# Substitutions in an antibody Fv against virginiamycin B lyase

The target is virginiamycin B lyase from Clostridiaceae: MNIKISEYNLPIEKSGPYGITVGPDGAIWFTENAGNRIGRITTSGEFVEYPLPTKNAKPHAITSGKDGDLWFTEWGSNKIGRITPYGEITEYQIPTPVSEPHGLVLEPYGAIWFSEESDKIGQLVY

The starting Fv, numbered sequentially along each chain: VH: EVQLQQSGPELVKPGASVKISCKASGYSFTDSVMNWVKQSHGKNLEWIGLIVILYDIIRYNQKFKGKATLTVDKSSRTAYMELLSLTSEDSAVYYCARRPIYEVNSMVWGAGTTVTVSS VL: DIQMTQTTSSLSASLGDRVTISCRASQDINGTLHWYQQKPDGTVNLLIFYTYNLGSGVPSRFSGSGSGTDYSLTISNLEQEDIATYFCQQRWSDTRTFGGGTKLEIK

In silico complex, binder last:
Amino acid sequence: MNIKISEYNLPIEKSGPYGITVGPDGAIWFTENAGNRIGRITTSGEFVEYPLPTKNAKPHAITSGKDGDLWFTEWGSNKIGRITPYGEITEYQIPTPVSEPHGLVLEPYGAIWFSEESDKIGQLVY
Amino acid sequence: EVQLQQSGPELVKPGASVKISCKASGYSFTDSVMNWVKQSHGKNLEWIGLIVILYDIIRYNQKFKGKATLTVDKSSRTAYMELLSLTSEDSAVYYCARRPIYEVNSMVWGAGTTVTVSS
Amino acid sequence: DIQMTQTTSSLSASLGDRVTISCRASQDINGTLHWYQQKPDGTVNLLIFYTYNLGSGVPSRFSGSGSGTDYSLTISNLEQEDIATYFCQQRWSDTRTFGGGTKLEIK
């Protein structure tokens, strides 16, 4: 088996990309943990970057949701974020303070589940 | 550079309909998030809705469902808003406002279309 | 719907002044707050998006701040071209709503 690895430089240095997923638009969506942005790259290498409303949010994991949006964890601000494929962001407070959210996934029937280092598993229903 | 050309003023009778246009003059029409905004009495702004042209996504302010209909014609690079069953409350200036999908820090507004409903 | 309140409907200031315009939301909008400038000729510009980020081509004398329900637009070194009505808008809910506007006049 032969594999080929290609790499793409982010437009802004020190962005610190972290979580990554396939979006509902077929592009690749990723969090910029240090850069405080949600990034998008097409399979042809074209970048788009969206700043988060909350400073120092430290976005972590990202996944596609059931209704064509994407969902992500904000470790630093203790929020769950949502971004539309046209770049509009909404943020939701996690009830437990300083919960330290990390990973999240979409379940087959549409809820978003996420982990909290504070020894909880969160469920978001919408 | 994207420029938005809105159709001219409309004087209409109560109960009629009006369709106003917003023509884009750029290569980026399909990459547009096109918003419509009502301004009453030169002051109060109300968001009517948006259309995301590339994805055929339409969102309405619930207040304007049944009153406004948003459409596009990609071949003429024109967005439309139709207002139905006009009353004096619909007399206002209506703006289209566009940003590209890939950029949230830029918004271009049209010059506005004045609609006057008089009996 | 989320109500946006700009309690000051008009405000007078001198050239070079520092001016602050306030906007309050009826519930927490998590920093999803934008500012628009409408000039006397009707021209509308995006000034600030997501509370503190400058719109394209906006001079650095404009700044935004706030969190939760309370937000502010600040103009330092007021210039003649800043005569306008300033609107806040929330985009946290599906229905985007505007404040009532604050008209800025030079005295």

All structures and binding effects described here are computed predictions, not measurements.

1. With heavy-chain p.Val52Tyr + light-chain p.Tyr50Phe + p.Tyr52Asp, the modelled complex seems far more loosely bound. In the starting design, heavy-chain Val52 rests against target Tyr86, while light-chain Tyr50 and Tyr52 hydrogen-bond to the target backbone at Ile89 and Lys55. Phenylalanine has no hydroxyl for such a bond, and the other substitutions add bulk or charge. The mutant cannot be placed reliably, so these are only possible causes. The starting design remains the current lead.

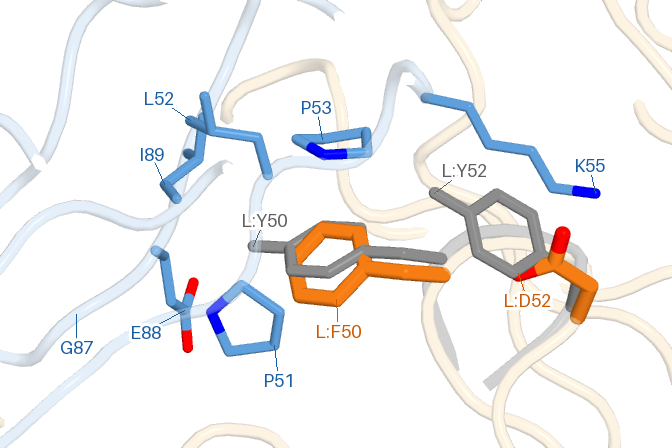
Light-chain p.Tyr50Phe + p.Tyr52Asp overlaid on the earlier pose near target Pro53, Lys55 and Ile89, with old side chains gray, new ones orange and target residues blue. Here and below, any dashes link polar atoms that lie close in one sampled model; the text follows the consensus of the predictions, so the two can differ.

2. If the binder undergoes heavy-chain p.Val52Leu + p.Ile101Phe + light-chain p.Asn30Phe, its complex is predicted to form far less readily. Heavy-chain Val52 and Ile101 both lie against target Tyr86, where larger side chains may crowd the ring. Phenylalanine also cannot replace the hydrogen bond from light-chain Asn30 to the backbone of target Glu91. No dependable structure emerges to check either idea.

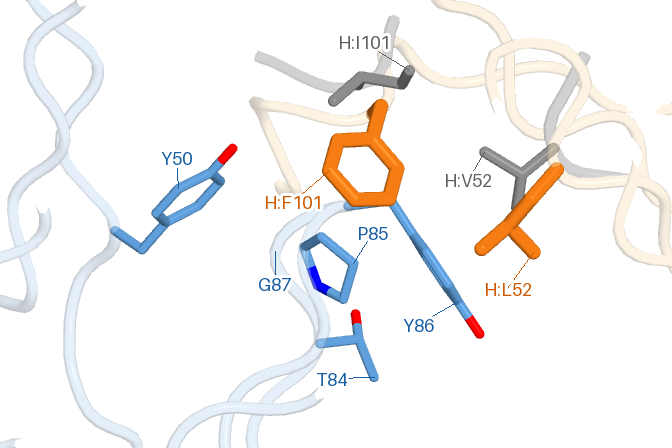
Heavy-chain p.Val52Leu + p.Ile101Phe overlaid on the earlier pose near target Tyr50, Pro85 and Tyr86.

3. As for heavy-chain p.Leu50Val + p.Tyr102Gln + light-chain p.Tyr52Phe, predicted binding suffers greatly. In the current lead, heavy-chain Leu50 only grazes the target, but Tyr102 in CDR-H3 covers target Val48. Losing that ring, along with the light-chain Tyr52 hydroxyl, may cost both nonpolar contact and a hydrogen bond, although the mutant's own contacts are uncertain.

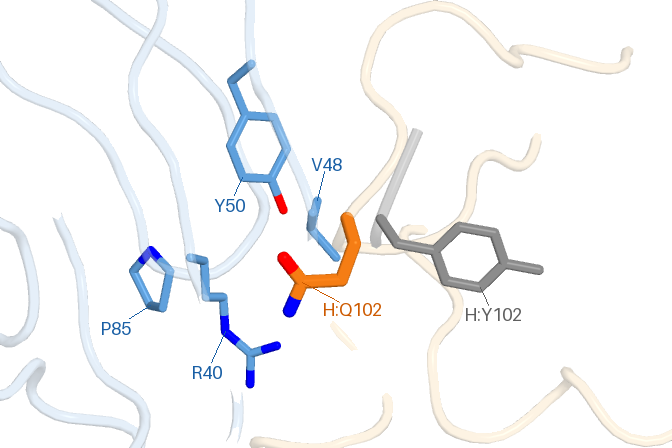
Heavy-chain p.Tyr102Gln overlaid on the earlier pose near target Arg40, Val48 and Tyr50.

4. In the computational screen, heavy-chain p.Tyr55Val + light-chain p.Phe49Glu + p.Tyr50Phe is predicted to weaken binding sharply. Heavy-chain Tyr55 normally meets target Asp25 and Pro85, and light-chain Phe49, a framework residue, meets target Pro51. Aromatic rings pair well with proline, so a short valine and a charged glutamate are plausibly poor replacements. No binding arrangement is convincing, and the current lead is unchanged.

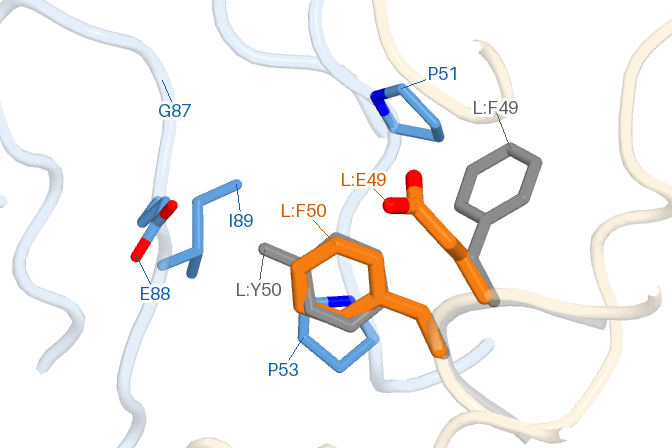
Light-chain p.Phe49Glu + p.Tyr50Phe overlaid on the earlier pose near target Pro51, Pro53 and Ile89.

5. Heavy-chain p.Glu103Ser + light-chain p.Asn30Gln + p.Asn53His in the binder greatly strengthens predicted binding. Light-chain Gln30, one carbon longer than asparagine, stays against target Glu91 but trades the backbone hydrogen bond there for one to target Lys79. Light-chain His53 lies on target Pro51 and bonds to the backbone of target Leu52, where asparagine makes no lasting contact.

Heavy-chain Ser103 just brushes target Tyr50, replacing a glutamate with no steady partner, and light-chain Trp92 loses its contact with target Thr90. The new light-chain contacts may explain the gain, but no substitution is tested alone. All three enter the current lead.

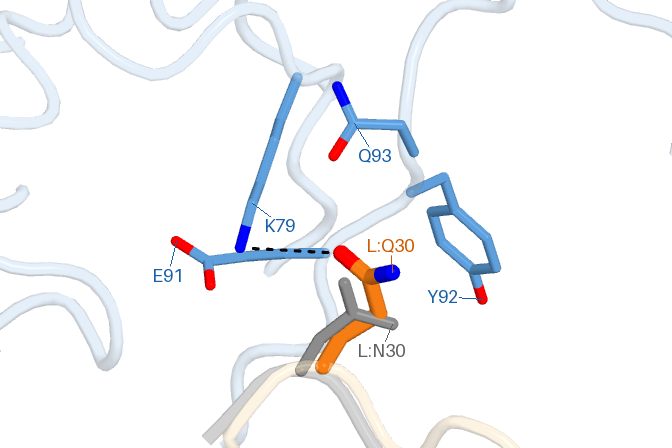
Light-chain p.Asn30Gln beside target Lys79 and Glu91.

6. In the heavy-chain p.Ser106Lys + light-chain p.Leu33Ile + p.Arg91Leu mutant, predicted recognition of the target is better. The first two positions have no steady target contact before or after. Light-chain Leu91 gives up arginine's salt bridge to target Glu88 and only skims target Thr90.

Elsewhere, heavy-chain Leu50 settles against target Tyr86 and light-chain Tyr50 against target Ile89, while light-chain Tyr52 loses its hydrogen bond. The lost salt bridge may be dispensable because heavy-chain Arg99 and light-chain Arg96 already pair with that glutamate. This mutant becomes the current lead.

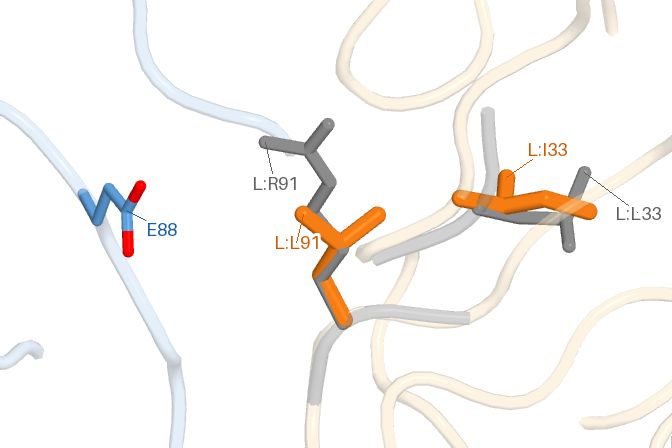
Light-chain p.Leu33Ile + p.Arg91Leu with target Glu88.

7. With heavy-chain p.Arg99His + p.Val104Leu, the modelled complex seems far more loosely bound. Both positions are in CDR-H3. Val104 hardly reaches target Gly87, whereas Arg99 bonds to the backbone of target Tyr86 and forms a salt bridge with target Glu88. Histidine, shorter and mostly neutral, probably cannot do both jobs, though the mutant's placement is too uncertain to show it.

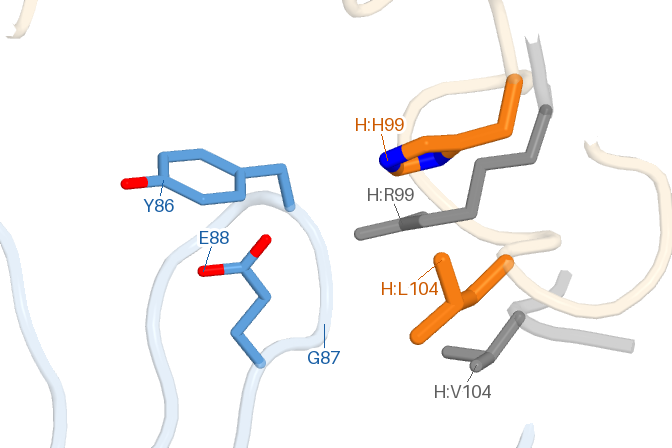
Heavy-chain p.Arg99His + p.Val104Leu near target Tyr86, Gly87 and Glu88.

8. If the binder undergoes heavy-chain p.Arg59Pro + light-chain p.Tyr52Arg, its complex is expected to form far less readily. In the current lead, heavy-chain Arg59 hydrogen-bonds to target Tyr86, and light-chain Tyr52 lies along target Lys55. Proline cannot supply that bond and may distort CDR-H2, while arginine may repel the lysine. Both explanations lack a trustworthy model of the mutant.

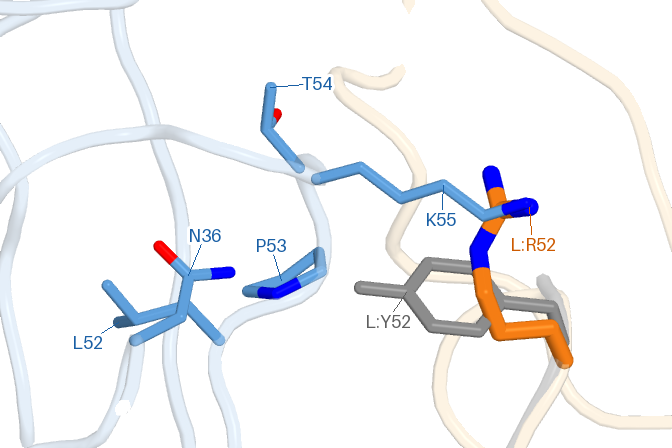
Light-chain p.Tyr52Arg overlaid on the earlier pose near target Pro53, Thr54 and Lys55.

9. As for heavy-chain p.Leu54Lys + p.Val104Leu, predicted binding improves. Heavy-chain position 54 has no stable target contact with either residue. Leu104, however, reaches the ring of target Tyr50, where valine manages only a glancing touch on target Gly87, so added nonpolar contact is a plausible cause. Both substitutions join the current lead. Because the same leucine appears in mutant 7, the loss there now points toward p.Arg99His.

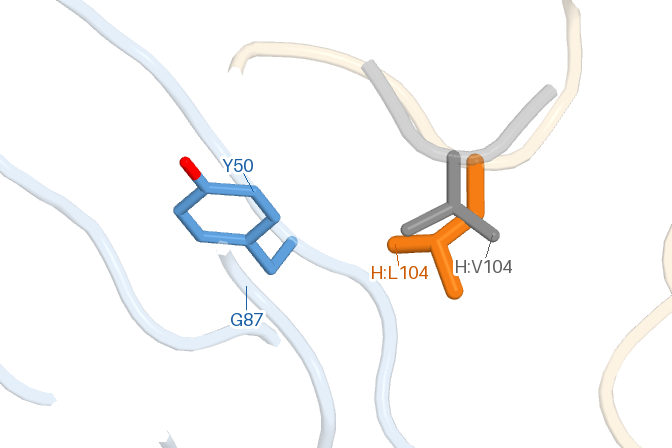
Heavy-chain p.Val104Leu beside target Tyr50 and Gly87.

10. In the computational screen, heavy-chain p.Ile101Phe + p.Ser103Asp + light-chain p.Tyr50Phe is predicted to weaken binding severely. Heavy-chain Ile101 touches target Tyr86 and uses its own backbone to hydrogen-bond to target Tyr50. A bulky ring there, or a charge at nearby position 103, could displace the loop. Light-chain Tyr50 again loses the hydroxyl suited to the backbone of target Ile89. The mutant has no well-defined fit, and these effects cannot be separated.

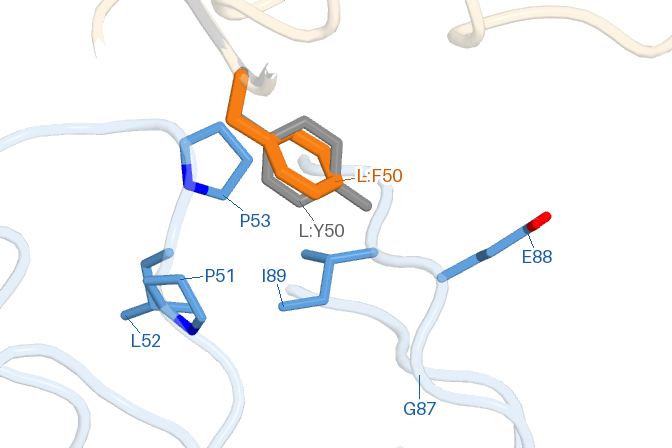
Light-chain p.Tyr50Phe overlaid on the earlier pose near target Pro53 and Ile89.

11. Heavy-chain p.Arg99Tyr + light-chain p.Gln30Asp + p.Tyr52Trp in the binder greatly weakens predicted binding. Tyrosine removes a positive partner of target Glu88. Aspartate is shorter than the glutamine that reaches target Lys79, and would put a negative charge beside target Glu91. Tryptophan adds bulk at target Lys55. Poorer charge matching is a reasonable guess, but the new contacts are unresolved.

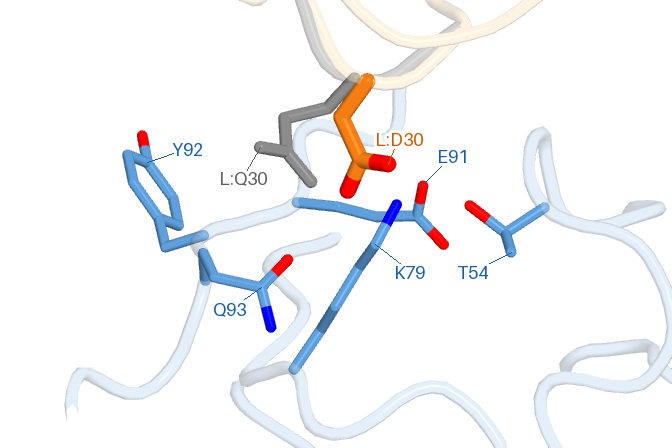
Light-chain p.Gln30Asp overlaid on the earlier pose near target Lys79 and Glu91.

12. In the heavy-chain p.Val52Ser + p.Leu104Tyr + light-chain p.Tyr50Gly mutant, predicted recognition is far poorer. Glycine removes the entire side chain that spans target Pro53 and Ile89. Serine offers target Tyr86 less nonpolar surface than valine, and tyrosine may not fit where leucine meets target Tyr50. Any of these could explain why the prediction finds no reliable arrangement.

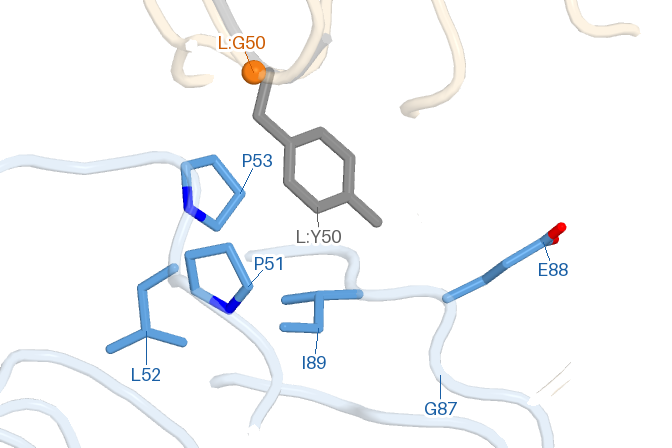
Light-chain p.Tyr50Gly overlaid on the earlier pose near target Pro53 and Ile89.

13. With heavy-chain p.Ile57Val + p.Arg59Ser + p.Ile101Leu, the modelled complex seems far more loosely bound. All three original residues touch target Tyr86, Arg59 only lightly in the current lead. Two of the substitutions look conservative, yet shortening or rebranching several side chains around one ring may spoil a close fit. Where the new side chains would sit is unclear.

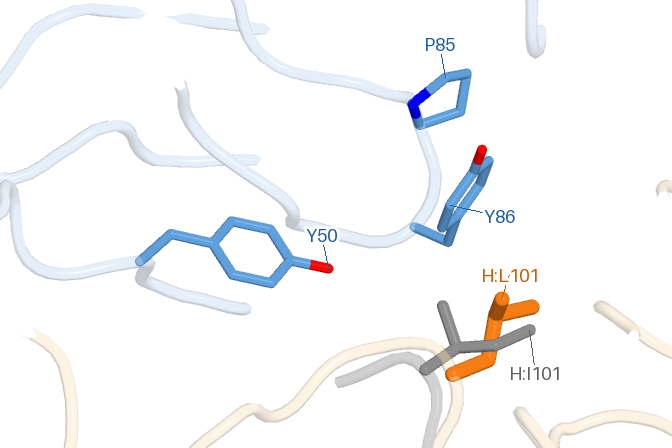
Heavy-chain p.Ile101Leu overlaid on the earlier pose near target Tyr50, Pro85 and Tyr86.

14. If the binder undergoes heavy-chain p.Leu104Phe + light-chain p.Leu91Tyr + p.Arg96Asn, its complex is predicted to form far less readily. Asparagine cannot keep the salt bridge from light-chain Arg96 to target Glu88, which would leave that glutamate with heavy-chain Arg99 as its charged partner. The new rings may also crowd the leucines' sites near target Tyr50 and Thr90, though no credible bound structure confirms this.

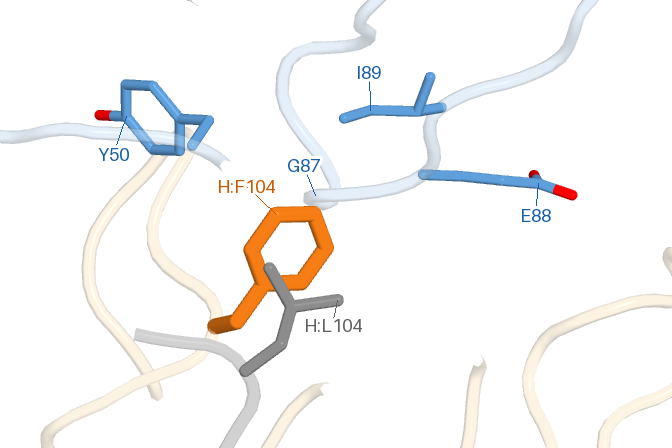
Heavy-chain p.Leu104Phe near target Tyr50, Gly87 and Glu88.

15. As for heavy-chain p.Asn105Ser + light-chain p.Thr51Ser, predicted binding is essentially unaffected. These positions lie in CDR-H3 and CDR-L2, but neither engages the target consistently before or after. Exchanges among small polar residues appear to be tolerated here. The current lead stays as it is.

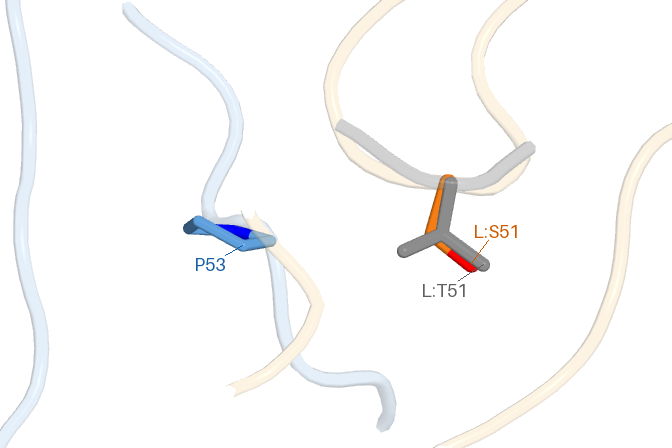
Light-chain p.Thr51Ser near target Pro53.

16. In the computational screen, heavy-chain p.Thr30Ile + p.Pro100Thr + light-chain p.Thr51Ser is predicted to strengthen binding. None of these residues, old or new, holds a steady contact with the target. Elsewhere, heavy-chain Leu104 gains contact with target Gly87, and heavy-chain Leu50 slips off target Tyr86. Replacing proline might let CDR-H3 settle differently, but the contacts do not clearly explain the gain. All three substitutions pass into the current lead.

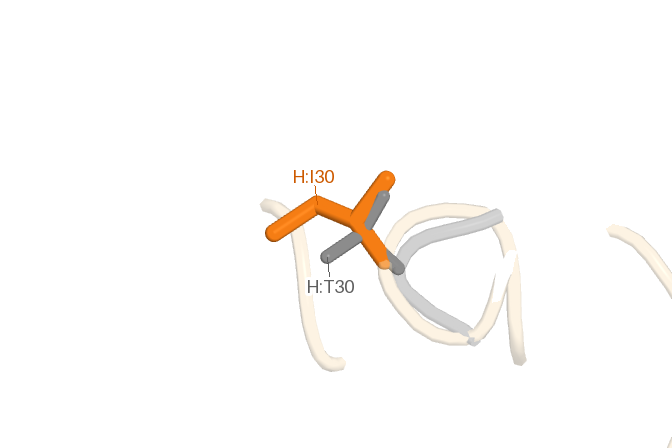
Heavy-chain p.Thr30Ile, with no target residue close enough to be drawn.

17. Heavy-chain p.Leu50Tyr + p.Ile57Phe in the binder weakens predicted binding. Where leucine only grazes target Glu88, the new tyrosine presses against and hydrogen-bonds to both target Tyr86 and Glu88. Heavy-chain Phe57 keeps isoleucine's contact with target Tyr86.

The surroundings change too. Heavy-chain Tyr55 loses target Asp25 and gains target Tyr86, and heavy-chain Arg59 loses its hydrogen bond to that tyrosine. Light-chain Trp92 now lies against target Glu91 but no longer bonds to its backbone. The larger rings may buy local contacts at the expense of the wider fit, and they are not kept.

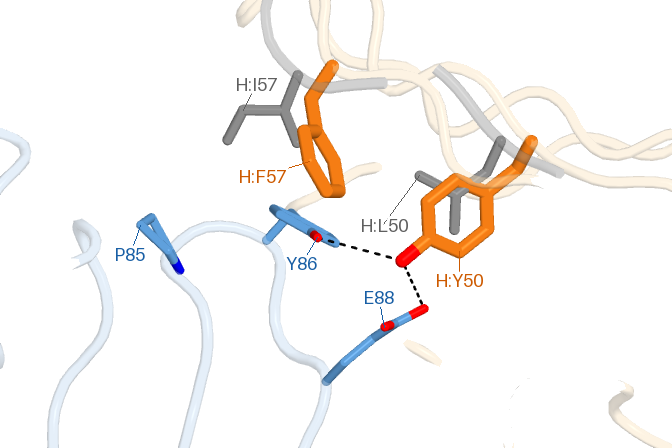
Heavy-chain p.Leu50Tyr + p.Ile57Phe near target Pro85, Tyr86 and Glu88.

The best design overall is mutant 16, which has a confidently modelled interface and is predicted to bind far better than the start. It carries heavy-chain p.Thr30Ile + p.Leu54Lys + p.Pro100Thr + p.Glu103Ser + p.Val104Leu + p.Ser106Lys and light-chain p.Asn30Gln + p.Leu33Ile + p.Thr51Ser + p.Asn53His + p.Arg91Leu.

Its sequence: VH: EVQLQQSGPELVKPGASVKISCKASGYSFIDSVMNWVKQSHGKNLEWIGLIVIKYDIIRYNQKFKGKATLTVDKSSRTAYMELLSLTSEDSAVYYCARRTIYSLNKMVWGAGTTVTVSS VL: DIQMTQTTSSLSASLGDRVTISCRASQDIQGTIHWYQQKPDGTVNLLIFYSYHLGSGVPSRFSGSGSGTDYSLTISNLEQEDIATYFCQQLWSDTRTFGGGTKLEIK

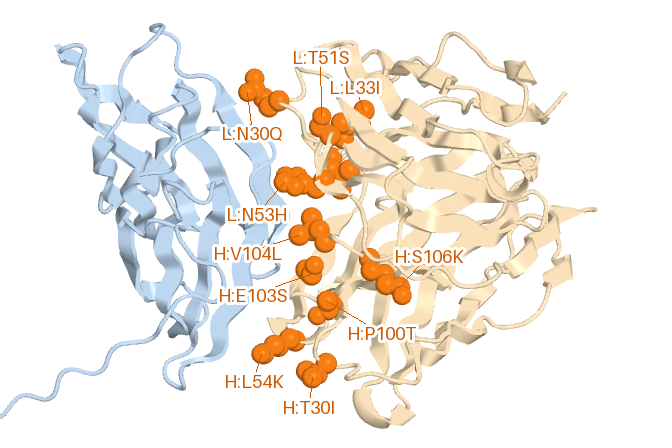
The whole final complex, with the target pale blue, the binder pale orange and side chains that differ from the start as orange spheres.

Against this target, the predictions favor a binder that surrounds target Tyr86 with compact, branched nonpolar side chains: heavy-chain Val33, Val52, Ile57 and Ile101, with Arg59 adding a hydrogen bond. They favor positive partners for target Glu88 at heavy-chain Arg99 and light-chain Arg96, while light-chain position 91 can do without a charge. On the heavy chain, Leu104 suits target Tyr50 and Gly87, and the rings of Tyr55 and Tyr102 cover target Pro85 and Val48.

On the light chain, the predictions favor rings along the target loop from Pro51 to Lys55, supplied by Phe49, Tyr50, Tyr52 and His53. Of these, Tyr50 and His53 also offer polar groups to the target backbone. Light-chain Gln30 provides a long, neutral amide for target Lys79, and light-chain Trp92 engages target Glu91 and Tyr92.

The predictions disfavor removing the remaining arginines at target Glu88, resizing the side chains around target Tyr86, placing an aromatic ring at heavy-chain position 104, and replacing light-chain Tyr50 or Tyr52. Every mutant combines substitutions, so these preferences are inferences, firmest where the same position recurs with the same result.